# Antibody substitutions against a Rhizobiaceae phosphatase-like domain

A phenylalanine, the first of an adjacent pair in a loop, was the most distinctive residue of this site, with three side chains of the starting antibody gathered around it. The target was the beta-lactamase hydrolase-like protein phosphatase-like domain-containing protein from Rhizobiaceae, and the binder was an antibody Fv. All structures and binding effects described here were computed, not measured.

Target sequence: MSIRSIDPSFHVTGQIKPQELQAIAELGFKAVVCMRPDKEGFFQPAFDEIANSAREVGLDAHYLPVVPGSISFDQARELKAIISRQSGPILAYCASGQRCAAAYDLAKRVP

Starting design: VH: QVQLVQSGAEVKKPGASVKVSCKAFGYTLVIYNIHWVRQAPGQGLEWVGWIRPLDGKTNYAQKFQGRVTMTRDTSISTAYMELSRLRSDDTAVYYCARLDEDDTSLDIWGQGTMVTVSS VL: DIQMTQSPSSVSASVGDRVTIACRASESVLYSLNWYQQRPGKAPQLLIYAADDLQSGVPSRFSGSGSGTDFTLTINSLQPEDFATYYCQQRLFHPMTFGGGTKLEIK

The two are predicted to dock like this:
């Protein structure tokens, strides 16, 4: 997996697999945020599979789906709330991470 | 080797329709979305729309809404674009292209199909 | 729709030269910017994705840089096969949009 750092607290990547959650935890992430709606990609694991694997390694998992090109203020506000509750860095994922980066950019601008 | 192979050039009169095919080789069609992009002579690239071959879902650029129909036949690994009520400014090369698995870029392009609309 | 503006519209250069091509987005597209090369009579080919990542098989003399609204494609030590038209393209906002192109001609 190829992780892009937006800042020290927020990192983005493309689609992750259940078996990668152990390595994600070992890198020091405290939570994963799924911003990809279920059934968007042909080989996409369901969020429930990711969440189960995250639980096994002590990672929080959040489902905040965003349709490509369409991020709302409510979704950005929810992302901001998720971030504020974490004690360390977050890894957000979608198909490529680009949607996640846009959501974070908007989240920094909402009250 | 992964490639997209398109149907041959077409000459049409205004008001007619054209249907361009795009056959996938070397990969499974339903895994990736197919985008259509056109290029008028001497001009840049213009996005027309996409189709998701798995279920046939489509999305069209507003400019083409009501005139374009994208379909597929998964049994022969082929996507189609049909453009109706042709006019002279529809003269262009029409490309099919595959959106990569990461939803980032158009990584494989067909060779293009020239559609000429003339009276 | 996001407007993508390329400059210059054309450039003449010699083999061995270093060439830069600019692309500006009307709103920030963060790093969601791709570059395509189109040789005369051929389909476009992906060169660079995510602003600065080279597609597999692309020579290292190509590089991309920038983020937000301002992006640059650089070709170091220009080769004969590099004479083509180059397009930038954003993929962050629907619909995807392309720049008007930059034609690189032999001097």
């Amino acid at each position: 997996m190829s992780i892009r750092s937006i800042d020290p607290s927020f990192h983005v990547t493309g689609q992750i697999k259940p078996q990668e959650l152990q390595a994600i935890a070992e890198l020091g992430f405290k939570a994963v945020v799924c911003m990809r709606p279920d059934k968007e990609g042909f080989f996409q694991p369901a969020f429930d599979e990711i969440a189960n694997s995250a639980r096994e390694v002590g990672l929080d998992a959040h489902y905040l789906p965003v349709v490509p090109g369409s991020i709302s203020f409510d979704q950005a506000r929810e992302l901001k709330a998720i971030i504020s509750r974490q004690s360390g860095p977050i890894l957000a994922y979608c198909a490529s991470g680009q949607r996640c980066a846009a959501a974070y950019d908007l989240a920094k601008r909402v009250p | 080797q992964v490639q997209l192979v398109q149907s041959g050039a077409e000459v049409k009169k205004p008001g007619a329709s054209v249907k361009v095919s795009c056959k996938a080789f070397g990969y499974t069609l339903v895994i990736y979305n197919i985008h259509w992009v056109r290029q008028a002579p001497g001009q840049g690239l213009e996005w027309v729309g996409w189709i998701r071959p798995l279920d046939g879902k489509t999305n069209y650029a507003q400019k083409f809404q009501g005139r374009v129909t994208m379909t597929r036949d998964t049994s022969i690994s082929t996507a189609y674009m049909e453009l109706s009520r042709l006019r002279s400014d529809d003269t262009a090369v029409y490309y099919c292209a595959r959106l990569d698995e990461d939803d980032t870029s158009l990584d494989i392009w067909g060779q293009g199909t020239m559609v000429t609309v003339s009276s | 729709d996001i407007q993508m503006t390329q400059s210059p519209s054309s450039v003449s250069a010699s083999v061995g030269d270093r060439v830069t091509i600019a692309c500006r987005a009307s709103e920030s597209v963060l790093y969601s910017l791709n570059w395509y090369q189109q040789r005369p009579g051929k389909a476009p080919q992906l060169l660079i994705y995510a602003a600065d990542d080279l597609q597999s098989g692309v020579p290292s003399r190509f590089s991309g840089s920038g983020s937000g609204t301002d992006f640059t494609l650089t070709i170091n030590s220009l080769q004969p096969e590099d004479f083509a038209t180059y397009y930038c393209q954003q993929r962050l906002f629907h619909p995807m949009t392309f720049g008007g192109g930059t034609k690189l001609e032999i001097k």

Numbering is sequential along each chain. Binder residues are marked heavy or light, and all others belong to the target.

At the start, heavy Val30, Ile31 and Leu54 lay against the target's Phe42. The light chain covered a target helix bearing Gln98, Ala101, Ala102 and Asp105. Salt bridges joined heavy Asp103 to Arg99 and light Asp53 to Arg4.

## Light L30V

Introduced into the starting design, light L30V produced a gain in predicted binding. In CDR-L1, leucine had touched Ala101, Ala102 and Asp105, whereas valine touched only Ala102. The shorter side chain may have fitted more comfortably against the helix. This mutant became the running best.

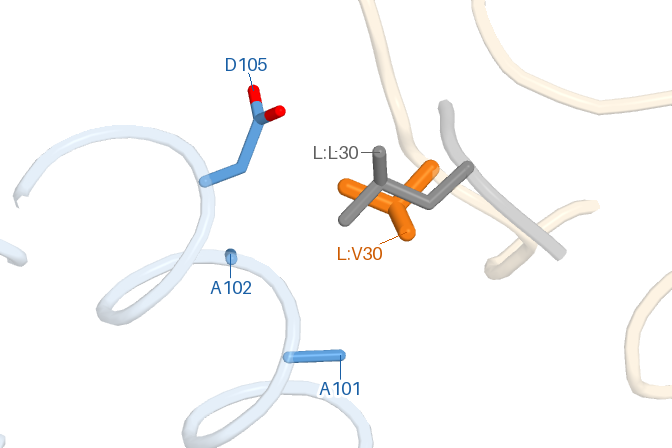
Light L30V, with the old side chain gray, the new one orange, and target Ala101, Ala102 and Asp105 blue. Each close-up shows one of several predicted models, with close polar atoms joined by dashes; the discussion ignores those that don't recur across predictions.

## Heavy I31M and T104I

Heavy I31M with T104I was predicted to be strongly unfavorable. Heavy Ile31 had rested against Phe42 and Phe43, while heavy Thr104 had grazed Ser96 and Gln98. The mutant could not be placed reliably on the target, and neither substitution could be blamed alone. Both were dropped.

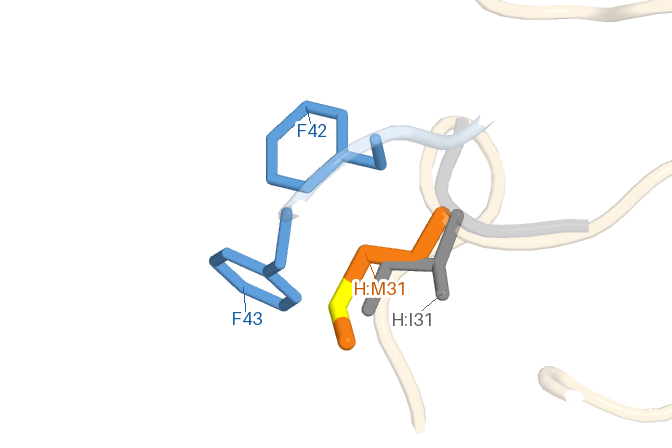
Heavy I31M beside target Phe42 and Phe43.

## Light V30Y

Carrying light V30Y, the antibody was expected to bind far more weakly than the running best. Valine had met Ala102, but tyrosine gave no dependable model of the complex. Together with the leucine result, this suggested limited room beside the helix. Valine stayed.

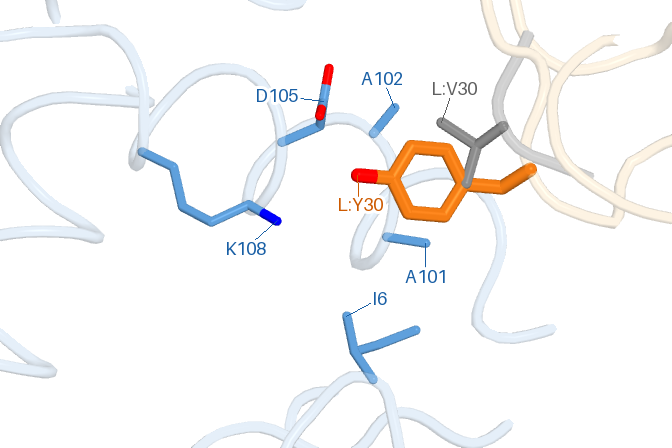
Light V30Y with target Ile6, Ala101, Ala102, Asp105 and Lys108.

## Heavy I31Y

In the running best, heavy I31Y produced a loss in computed binding. Isoleucine had contacted both Phe42 and Phe43 from CDR-H1, and the mutant's placement was uncertain. A compact aliphatic group perhaps suited the two rings better than a third aromatic ring did. Isoleucine was retained.

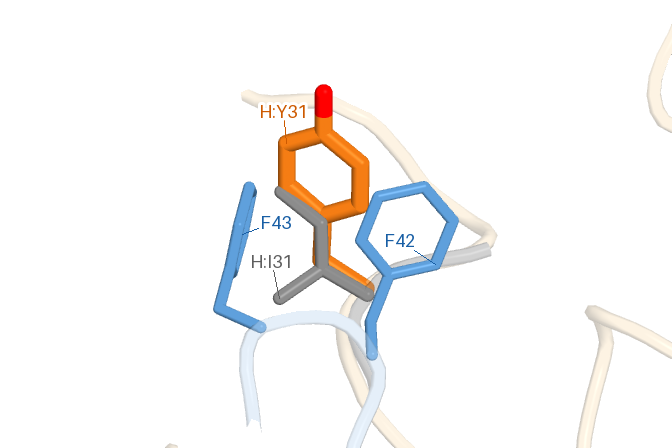
Heavy I31Y beside target Phe42 and Phe43.

## Heavy L54R

The predicted effect of heavy L54R was favorable. Leucine in CDR-H2 had offered only packing against Phe42. Arginine kept that contact and added a hydrogen bond to the Lys39 backbone. Its long aliphatic stem and polar tip plausibly served both features of the loop, and it was carried forward.

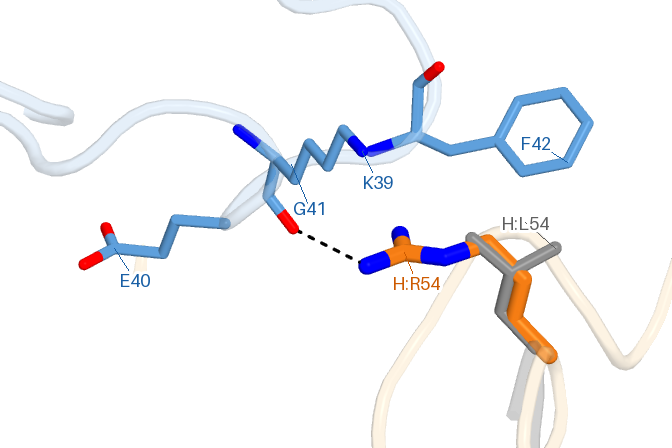
Heavy L54R at the target loop from Lys39 to Phe42.

## Light R91N and F93Y

With light R91N and F93Y, the antibody was predicted to bind more strongly than the running best. In CDR-L3, light Arg91 had brushed Pro68, while asparagine made no consistent contact. Both rings at light position 93 only skimmed Gly69.

New packing appeared elsewhere, between heavy Asp103 and Ala95 and between light His94 and Pro68. The benefit may therefore have come from a resettling of the interface, though neither substitution was isolated. Both were kept.

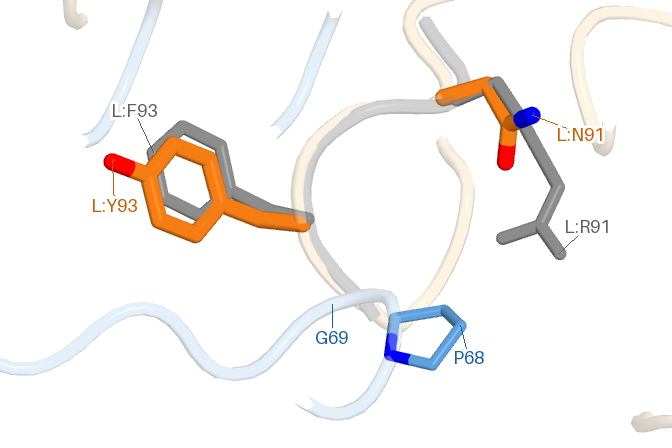
Light R91N and F93Y near target Pro68 and Gly69.

## Heavy R54S

Introducing heavy R54S lowered predicted binding. Serine lost the hydrogen bond to the Lys39 backbone and scarcely reached Phe42. It was probably too short for either of arginine's roles, and arginine remained.

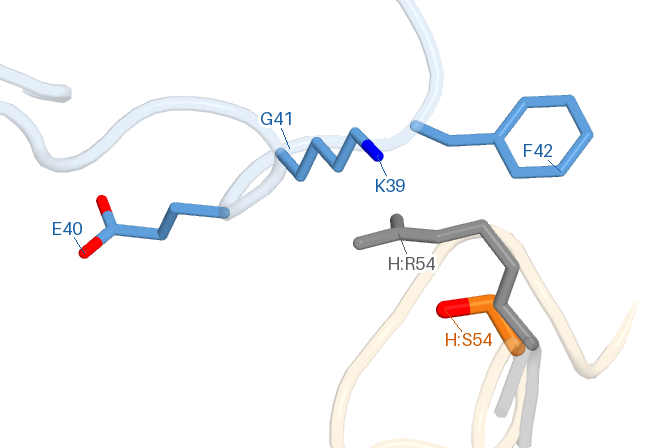
Heavy R54S with target Lys39, Glu40, Gly41 and Phe42.

## Heavy E101S and D102T

Heavy E101S with D102T had essentially no computed effect. Heavy Glu101 had made glancing contacts with Arg36, Phe43 and Ala95, of which serine kept only the first. Threonine at heavy position 102 lay against Ser96, as aspartate had. These two CDR-H3 charges seemed to contribute little on balance, and the running best was unchanged.

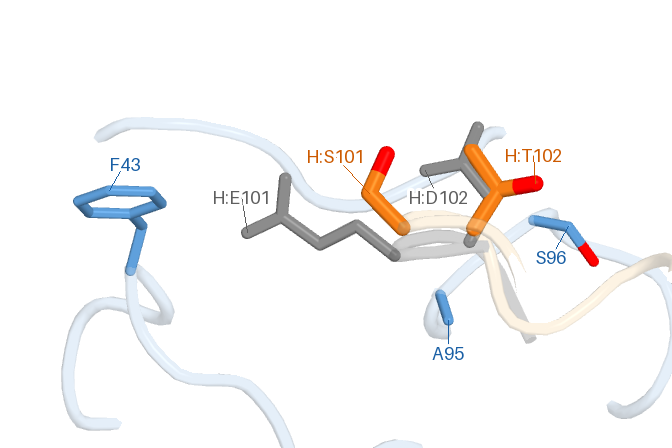
Heavy E101S and D102T near target Phe43, Ala95 and Ser96.

## Light S32A and M96Y

Carrying light S32A and M96Y, the antibody was modelled as a stronger binder than the running best. Alanine gave up serine's hydrogen bond to Gln98 but still sat against that residue, and light Val30 gained contact with Asp105. Neither methionine nor tyrosine at light position 96 touched the target consistently. The contacts did not clearly explain the gain or show which substitution supplied it. Both were carried forward.

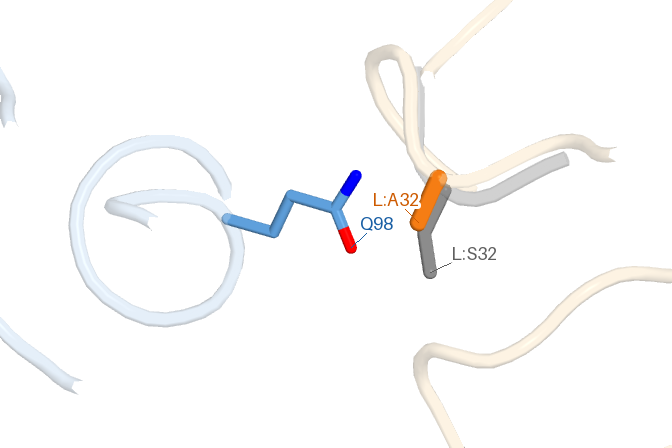
Light S32A beside target Gln98.

## Heavy R54I

Placed in the running best, heavy R54I produced a loss in predicted binding and was not kept. Isoleucine preserved the packing against Phe42, but its side chain could not hydrogen-bond to the Lys39 backbone. As with leucine, hydrophobic contact alone appeared to offer less than arginine did.

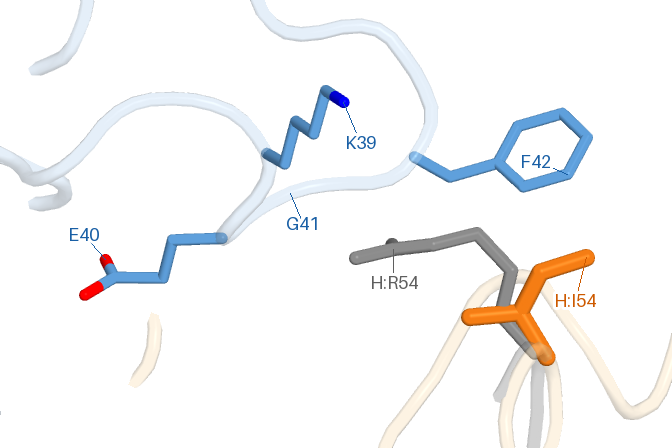
Heavy R54I at the target loop from Lys39 to Phe42.

## Heavy R54K and light Y93D

Heavy R54K with light Y93D was computed to be highly unfavorable. Lysine kept the bond to the Lys39 backbone but lost the Phe42 packing. Light Tyr93 had by now settled against Ile71, whereas aspartate lay against Gly69. Light His94 also lost its packing and backbone-to-backbone hydrogen bond with Gly69, although light Tyr31 gained contact with Val12. Either substitution could have contributed to the decline, and both were discarded.

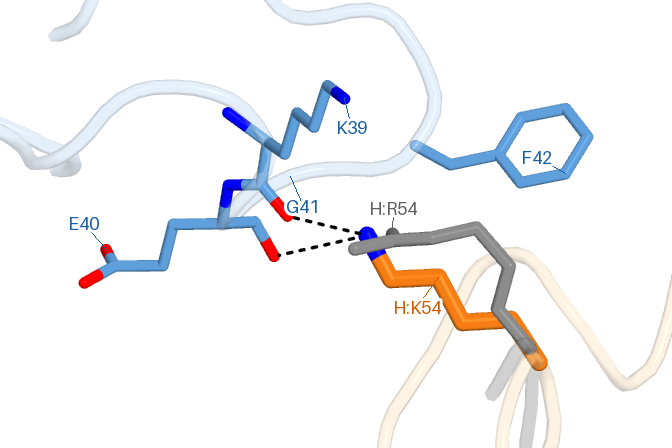
Heavy R54K with target Lys39, Glu40, Gly41 and Phe42.

## Light L92W and H94N

With light L92W and H94N, the antibody was expected to be a much weaker binder than the running best. Light Leu92 had contacted Ala102, and light His94 had held Gly69 through packing and a backbone hydrogen bond. No trustworthy arrangement emerged for the mutant. Tryptophan may have crowded the helix, but its effect could not be separated from asparagine's. Neither was kept.

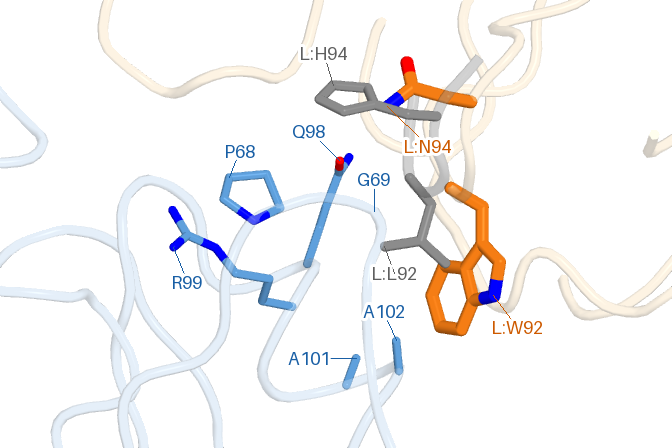
Light L92W and H94N with target Pro68, Gly69, Gln98, Arg99, Ala101 and Ala102.

## Light N91Y and L92E

Introduced together, light N91Y and L92E produced a large loss in predicted binding. In the running best, light Asn91 had formed a hydrogen bond to Gln98, next to the contact between light Leu92 and Ala102. The mutant's binding geometry was unresolved. Added bulk near Gln98 or a charge against nonpolar Ala102 could have been responsible, and the pair was dropped.

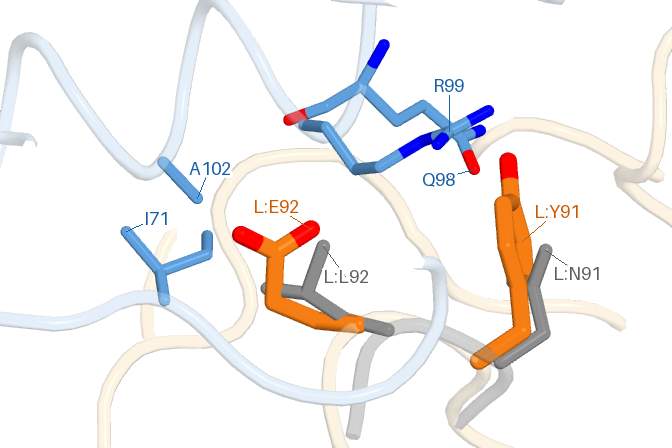
Light N91Y and L92E, overlaid on the earlier design's pose, with target Ile71, Gln98, Arg99 and Ala102.

## Heavy R52K and T104G

The prediction for heavy R52K with T104G was strongly unfavorable. Lysine hydrogen-bonded to the backbones of Lys39 and Glu40, residues that arginine had only grazed. Glycine lost threonine's faint contacts with Ser96 and Gln98.

Elsewhere, light Tyr31 reached Val12, light Asp52 formed a salt bridge with Arg4, and heavy Asp103 no longer sat near the like charge of Glu40. Packing was lost between heavy Asp103 and Ala95 and between light Val30 and Asp105. This mixed picture did not explain so large a decline, though glycine may have loosened CDR-H3. The running best stood.

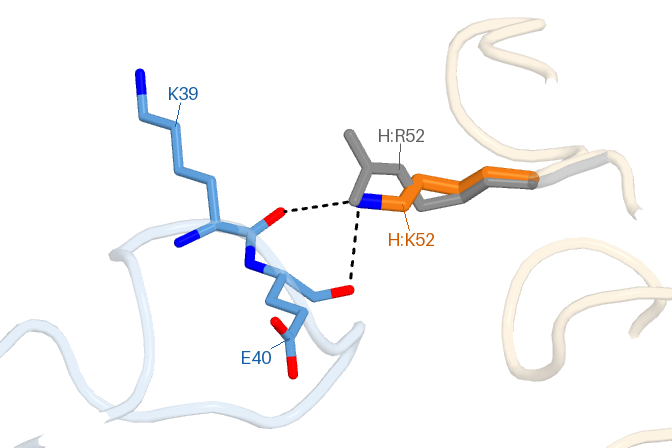
Heavy R52K beside target Lys39 and Glu40.

## Light Y93V

Carrying light Y93V, the antibody was predicted to bind far more weakly than the running best. Tyrosine had reached Ile71, whereas valine only brushed Gly69, and light Val30 lost contact with Asp105. This single substitution suggested that the ring's reach mattered, consistent with the earlier mutant containing aspartate here. Tyrosine stayed.

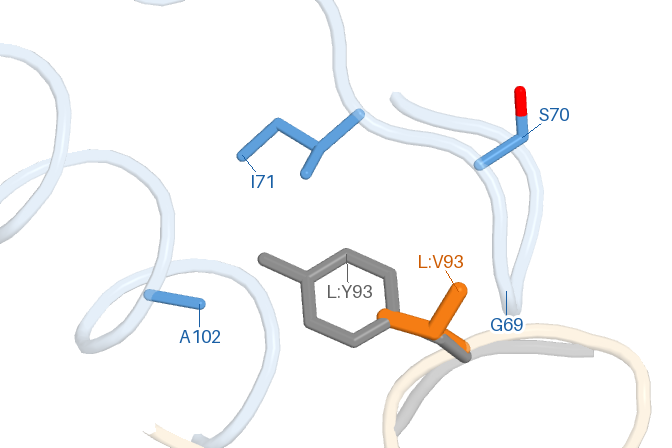
Light Y93V with target Gly69, Ser70, Ile71 and Ala102.

## Heavy L54R with light L30V, S32A, R91N, F93Y and M96Y

The best design overall combined these six substitutions. Its predicted binding was far better than that of the starting design, and its interface was modelled with confidence.

Final design: VH: QVQLVQSGAEVKKPGASVKVSCKAFGYTLVIYNIHWVRQAPGQGLEWVGWIRPRDGKTNYAQKFQGRVTMTRDTSISTAYMELSRLRSDDTAVYYCARLDEDDTSLDIWGQGTMVTVSS VL: DIQMTQSPSSVSASVGDRVTIACRASESVVYALNWYQQRPGKAPQLLIYAADDLQSGVPSRFSGSGSGTDFTLTINSLQPEDFATYYCQQNLYHPYTFGGGTKLEIK

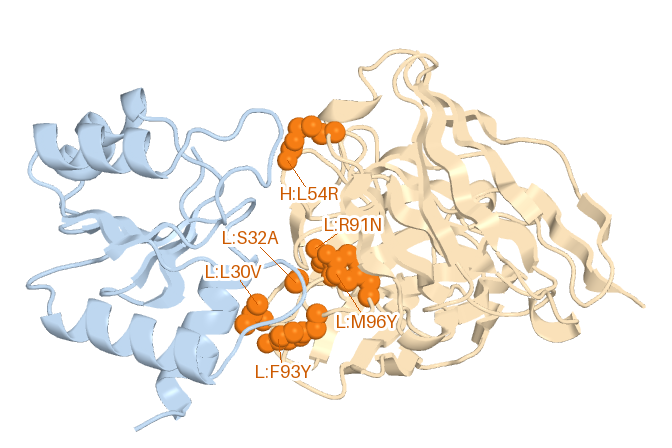
The final complex, with the target pale blue, the binder pale orange and side chains that differ from the start as orange spheres.

At the target's phenylalanine loop, the predictions favored aliphatic packing from heavy Val30 and Ile31, though only the latter was varied. They preferred arginine at heavy position 54, the only residue tried there that both packed against Phe42 and bonded to the Lys39 backbone.

Along the helix, the favored design placed compact light Val30 against Ala101, Ala102 and Asp105, with light Leu92 also on Ala102. Light Tyr31, Ala32 and Asn91 surrounded Gln98, supplying packing and hydrogen bonds between them. At the neighboring loop, it used the aromatic reach of light Tyr93 to meet Ile71 and the backbone of light His94 to bond with Gly69.

The predictions argued against tyrosine at light position 30 or heavy position 31, short or purely hydrophobic residues at heavy position 54, and valine at light position 93. They also disfavored changes to light Leu92 and heavy Thr104, although that evidence came only from paired substitutions.